# Editing a minibinder against a Streptomyces DUF3515 protein

The surface this binder covers on its target, a DUF3515 domain-containing protein from Streptomyces, includes a valine-rich strand and a neighbouring helix. A strand of the 67-residue binder pairs with that strand, while a binder loop rests nearby.

Target: MTAAALSLLAMAGPAACTSSSGLPEPEPPAPEGEAARACRSLYAALPEHIEDQPRRPLSEETEYAAAWGDPSITLRCGTGRPAVLDPAGGEYNPAADAVVVNDVAWLAEERPDGYRFTTTERTVWVEVTVARELAPEVSVLVDLAAPVAEHIPLDPLWESYYDDDGAQDGADAGDGRRHAPGG

Starting binder: ESEIKLEKTDEKIGDYYIYQLTYKVNENIIIFPIAIKEDENDYEFDSFAFSEEAKEEIKKAIKEYLK

The predicted pose of the binder on its target:
């Protein structure tokens, strides 16, 4: 590995002593087809402020990632399956926590620097990372619920589950275990 | 103006029953699981990093439910 700029960009060294609250700039995913169209549609609808944190430009122009603050909030649209939801991976956790905010279900993962939320039950993985000092972290999802629900389709299997008027409040949110029907 | 509802699920992990907590605040609805050990009035309420005020409201609602 030519650990050139990339390995040094993941700096855990001296910079942590001077400004421990900023998140790394998000690396844009590369979705294709319908996922890319959904992500572009979401990107166009993203708010200019979340929790009073202003939108900030990224170092490279993209429609698949966004940031707010310095950054205290980041979004990546069109990621891969979260490692904790990958049964073949060493980080698989079938008891991973979940939260539903205004009809959008998320996997919630605690990190040393805050929380990472990834949509579940949707056709596209949308990852939102919130810095710990921006508590309450779940409030960020309040501002994102409407654009995500409108622009990132519910997985068809979950659509039939919820549209039958026997509606389930964030199915499986109670046990924290998520079995994606195929994402 | 907040509203908290607890609904017991069929899930149990160890000595804890899993409940669905619905937290309604300012027209928003947040739903998440909590684990409650009813026999000892012990509960594990988590780490979604709610504000301290929201955490205290949730703890109070759990205490009222367990009475």
């Amino acid at each position: 590995m030519t650990a050139a700029a990339l390995s040094l960009l993941a700096m855990a060294g001296p910079a942590a002593c001077t400004s421990s609250s900023g998140l790394p700039e998000p690396e844009p995913p590369a979705p294709e087809g319908e996922a890319a169209r959904a992500c572009r549609s979401l990107y166009a609808a993203l708010p200019e402020h979340i929790e009073d944190q202003p939108r900030r430009p990224l170092s490279e122009e993209t429609e698949y990632a966004a940031a707010w603050g310095d950054p205290s909030i980041t979004l990546r649209c069109g990621t891969g399956r979260p490692a904790v939801l990958d049964p073949a991976g060493g980080e698989y956790n079938p008891a991973a926590d979940a939260v539903v905010v205004n009809d959008v279900a998320w996997l919630a993962e605690e990190r040393p620097d805050g929380y990472r939320f990834t949509t579940t039950e949707r056709t596209v993985w949308v990852e939102v990372t919130v810095a710990r000092e921006l508590a309450p972290e779940v409030s960020v999802l309040v501002d994102l619920a409407a654009p995500v629900a409108e622009h990132i389709p519910l997985d068809p299997l979950w659509e039939s589950y919820y549209d039958d008027d026997g509606a389930q409040d964030g199915a499986d949110a109670g046990d924290g275990r998520r079995h994606a029907p195929g994402g | 103006e907040s509203e908290i509802k607890l609904e017991k699920t069929d899930e149990k992990i160890g000595d804890y029953y899993i409940y669905q907590l619905t937290y309604k605040v300012n027209e928003n609805i947040i739903i998440f699981p909590i684990a409650i050990k009813e026999d000892e009035n012990d509960y594990e309420f988590d780490s979604f990093a709610f504000s301290e005020e929201a955490k205290e409201e949730i703890k109070k609602a759990i205490k009222e439910y367990l009475k």

All structures and binding changes here come from computation, with nothing measured in the lab. Edits are to the binder, and each design is compared with the working design, the best so far.

## Design 1: I31N, F32W, S51W

Binder I31 pairs its backbone with target V100, F32 grazes A98 and V99, and S51 rests on P136. Do these edits compromise predicted recognition?

Result: Yes, severely. No reliable binding position emerges, so contacts cannot single out a cause.

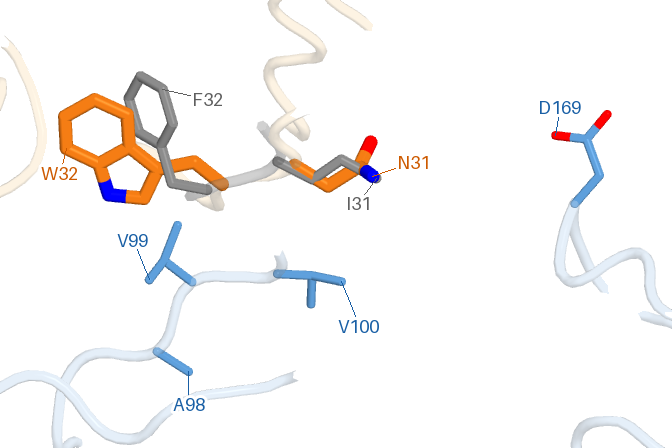
I31N and F32W near target A98, V99 and V100, with old side chains gray, new ones orange and target residues blue. Throughout, dashed lines are the polar contacts of just the one model drawn; some don't hold up in repeat predictions, and the text doesn't count them.

## Design 2: E11Q, I30H, F48Y

Binder I30 lies against target V138, and F48 against D97, V99 and A108; E11 has no steady contact. What would you expect these edits to do to binding?

Result: Probably weaken it greatly. Again the binder finds no convincing placement. Polar histidine may suit V138 poorly.

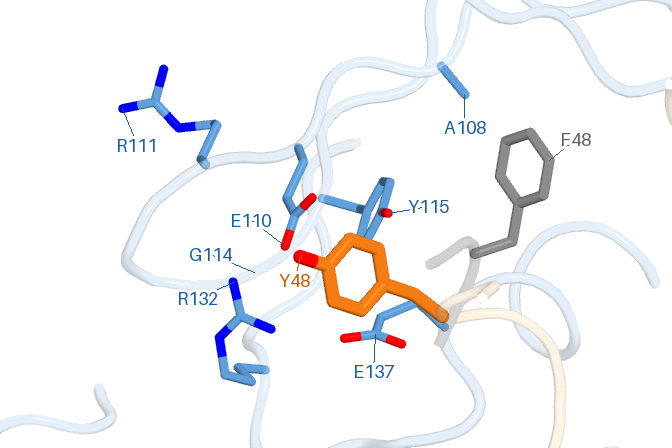
F48Y, laid onto the earlier pose, near target A108, Y115 and E137.

## Design 3: Q20K, P33S, F48W

Binder Q20 has no steady partner, P33 brushes target A98, and F48 meets D97, V99 and A108. Is predicted binding impaired?

Result: No, it is preserved. W48 additionally reaches target Y115, F117, E137 and V138, but the binder shifts and its S51 leaves P136, perhaps cancelling any gain.

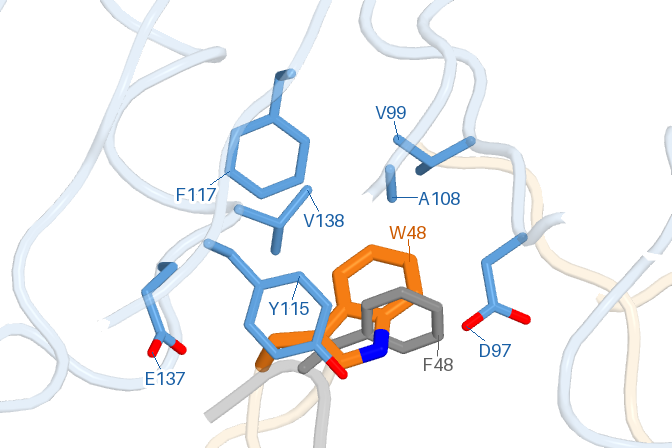
F48W among target V99, Y115, F117 and V138.

## Design 4: E11D, N28I, A49E

Binder N28 hydrogen-bonds to target N102 and touches V142. A49 contacts Y115 and E137, bonding to the latter's backbone; E11 is free. If we introduce these edits, does predicted binding go down?

Result: Yes, it drops. I28 keeps V142 but lacks a side chain that can bond to N102. E49 loses the backbone bond, possibly repelled by acidic E137.

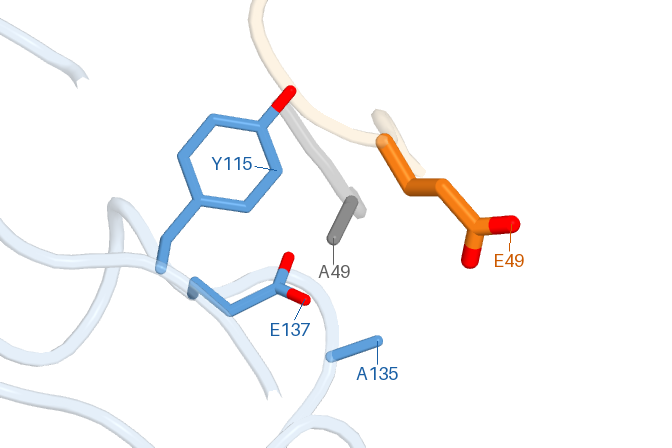
A49E near target Y115, A135 and E137.

## Design 5: I13E, A49L, E64D

Binder A49 sits against target Y115 and E137; I13 and E64 make no steady contact. Might this variant be expected to bind more poorly?

Result: No, it should bind better, and it becomes the working design. L49 nestles against target V99, F117 and V138, bonding to V138's backbone, while binder F48 trades D97 for Y115. Leucine filling a hydrophobic patch is the likeliest explanation, though it is not tested alone.

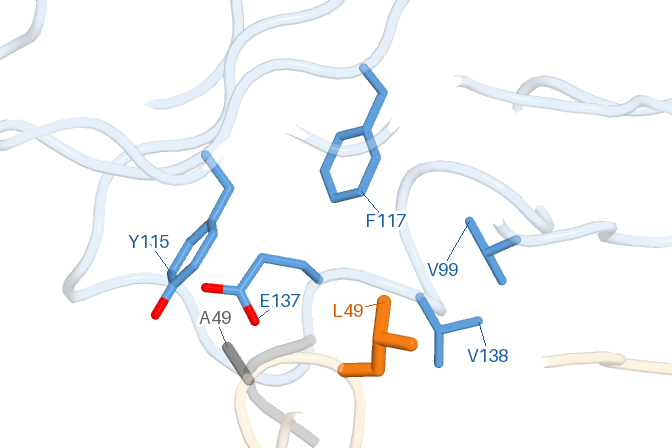
A49L against target V99, F117 and V138.

## Design 6: I29L, I31V, F48W

Binder I29 and I31 bond through their backbones to target N102 and V100; F48 now touches Y115, F117 and E137. Do these edits compromise predicted recognition?

Result: No, it is essentially unaffected. The backbone bonds survive these conservative swaps, and W48 stays on the target's Y115 and F117.

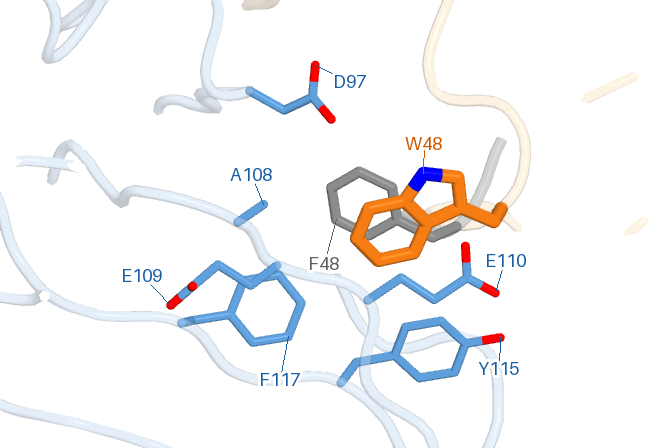
F48W near target A108, E110, Y115 and F117, with the old binder laid onto the new pose.

## Design 7: K5I, S51G, K63E

Binder S51 now only skims target P136; K5, in a strand, and K63, in the helix, lack steady contacts. What would you expect to happen to binding?

Result: It probably strengthens, and all three edits carry forward. G51 still skims P136 and the others gain no partner, so contacts leave this unexplained.

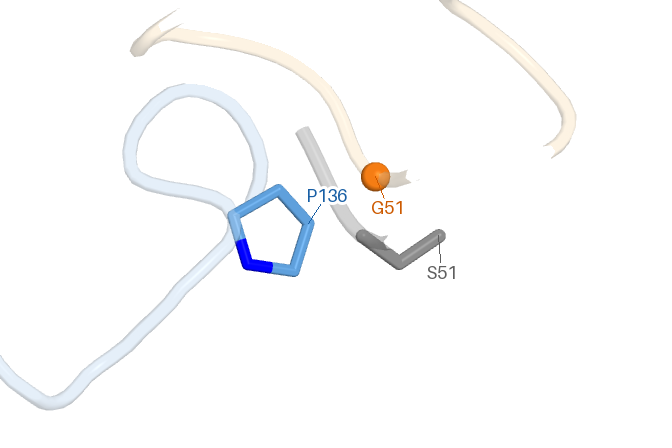
S51G beside target P136.

## Design 8: E11D, F48Y, G51A

Binder F48 leans on target Y115 and F117, G51 grazes P136, and E11 is free. Is predicted binding impaired?

Result: No, it is preserved. Despite a shifted pose, Y48 keeps both aromatic partners and A51 settles on P136. Tyrosine therefore seems unlikely to explain Design 2 by itself.

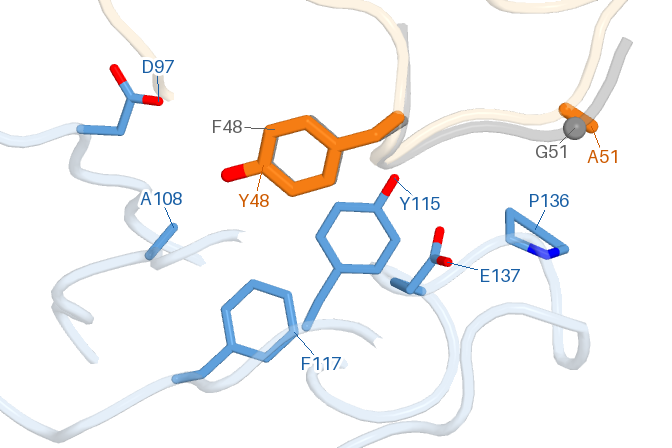
F48Y and G51A near target Y115, F117 and P136.

## Design 9: I29W, I31M, L49N

Binder I29 and I31 pair with the target strand. L49 contacts target V99 and F117 and bonds to the E137 and V138 backbones. Does predicted binding go down?

Result: Yes, sharply. The strand bonds persist, but the binder moves and N49 keeps only a hydrogen bond to E137. Losing leucine's hydrophobic contacts plausibly contributes.

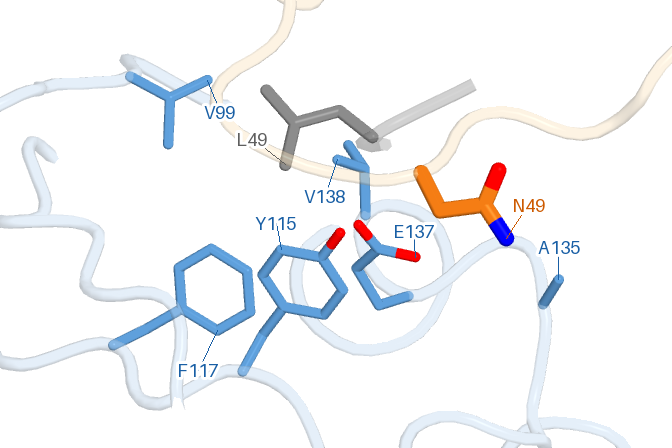
L49N near target V99, F117, E137 and V138.

## Design 10: N28S, F32Y, F50Q

Binder N28 bonds to target N102, F32 brushes A98 and V99, and F50 covers V138. Might this variant be expected to bind more poorly?

Result: Yes, much more poorly. Y32 reaches V99, but S28 loses N102, polar Q50 leaves V138, and binder L49 loses F117 and its V138 bond. Both ends of the interface appear loosened.

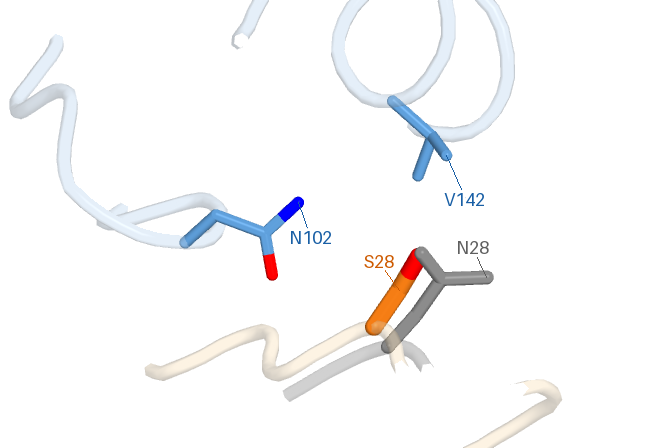
N28S near target N102 and V142.

## Design 11: E11D, F48I, F50I

Binder F48 rests on target Y115 and F117, and F50 on V138; E11 is free. Do these edits compromise predicted recognition?

Result: Yes, they do. I48 keeps only Y115, I50 hardly reaches V138, and D11 approaches like-charged target D175. Isoleucine may lack the breadth of the rings it replaces.

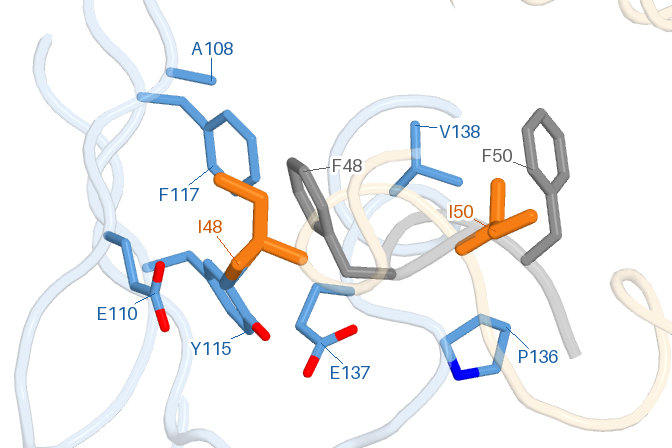
F48I and F50I near target Y115, F117 and V138.

## Design 12: N28H, F32L, P33F

Binder N28 meets target N102 and V142, while F32 and P33 lie lightly by A98. What would you expect these edits to do to binding?

Result: Probably weaken it. H28 retains the hydrogen bond but fits less closely against N102, F33 has no steady partner, and the pose shifts. No clear cause stands out.

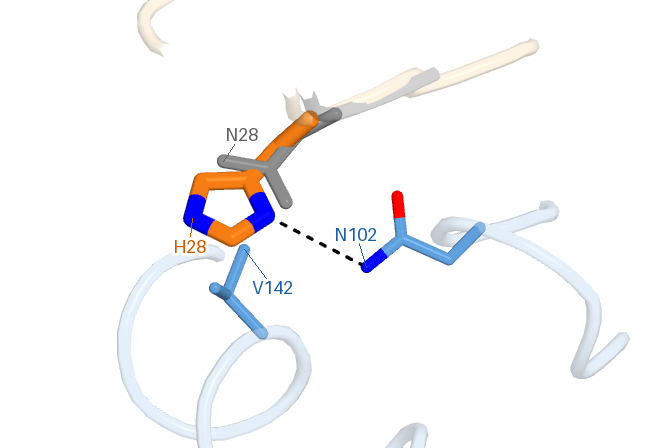
N28H beside target N102 and V142.

## Design 13: E13R, E27R, F32G

Binder E13 grazes target A95, E27 grazes N102, and F32 grazes A98 and V99. Is predicted binding impaired?

Result: Yes, it is. The binder shifts, and a new salt bridge from R13 to target D97 does not compensate. Glycine, a poor strand former, may loosen the binder's pairing strand.

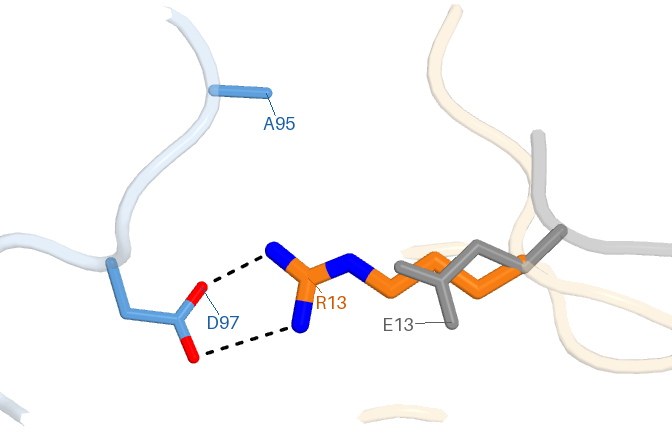
E13R near target A95 and D97, with the old binder laid onto the new pose.

## Design 14: Q20N, F32V, L49E

Binder Q20 brushes target Q168, F32 brushes A98 and V99, and L49 sits on V99 and F117. Does predicted binding go down?

Result: Yes, it drops. V32 contacts V99, and E49 still bonds to E137 and V138 but gives up leucine's packing. As in Design 4, a charge seems ill suited here.

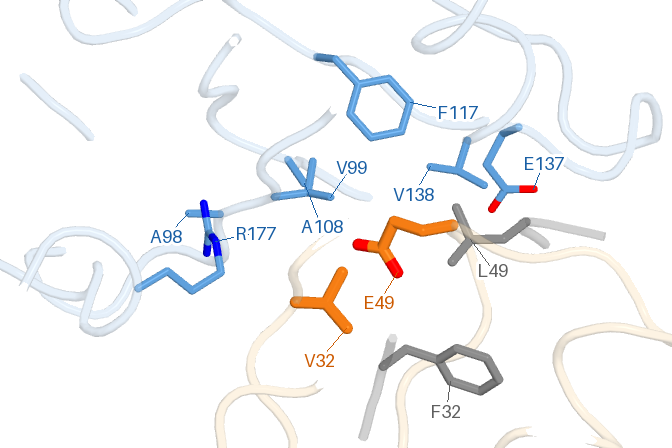
L49E and F32V near target V99, F117, E137 and V138.

## Design 15: I34V

Binder I34, farther along the pairing strand, has no steady target contact. Might this variant be expected to bind more poorly?

Result: No, it should bind better, and V34 joins the working design. It too lacks a steady contact, but binder D46 now rests against target D97. The benefit is presumably indirect, perhaps through the binder's own packing.

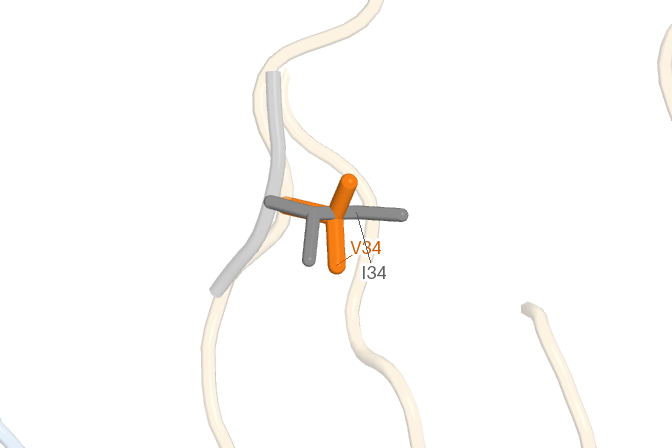
I34V, with no target residue close enough to draw.

## Design 16: I29Q, I31W, G51Y

Binder I29 and I31 bond to target N102 and V100, and G51 skims P136. Do these edits compromise predicted recognition?

Result: Yes, severely, although the backbone bonds remain, W31 adds packing on V100 and Y51 on P136. The contacts do not explain the loss.

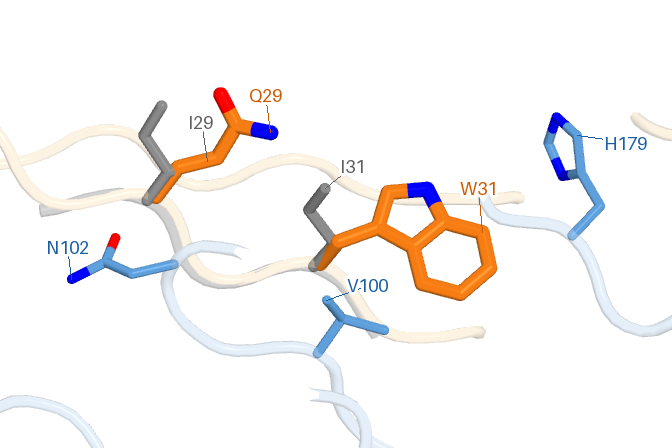
I29Q and I31W near target V100 and N102.

## What this target wants

Design 15 is the best overall, combining K5I, I13E, I34V, A49L, S51G, K63E and E64D. Its predicted interface is confident and far better than the starting one.

Final binder: ESEIILEKTDEKEGDYYIYQLTYKVNENIIIFPVAIKEDENDYEFDSFLFGEEAKEEIKKAIEDYLK

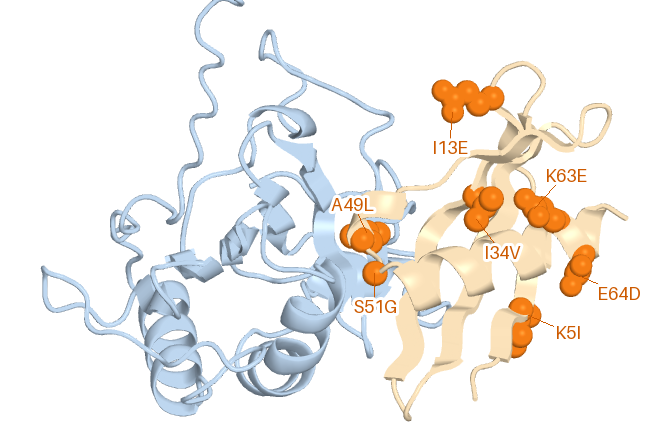
The final complex, target pale blue and binder pale orange, with changed side chains as orange spheres.

The predictions favor a binder strand paired with target V100 and N102, using branched hydrophobic residues at binder positions 29 and 31. Beside these, binder N28 bonds to target N102, and binder I30 covers target V101 and V138.

In the binder's loop, they favor an aromatic ring at 48 against target Y115, leucine at 49 against V99 and F117, phenylalanine at 50 over V138, and a small residue at 51 by P136.

They argue against polar replacements at binder positions 30, 49 and 50, and large rings at 29, 31 and 51, although each was tried only alongside other edits. Extra contacts do not guarantee a better prediction, while trimming a side chain without steady target contact, as at binder position 34, can improve it.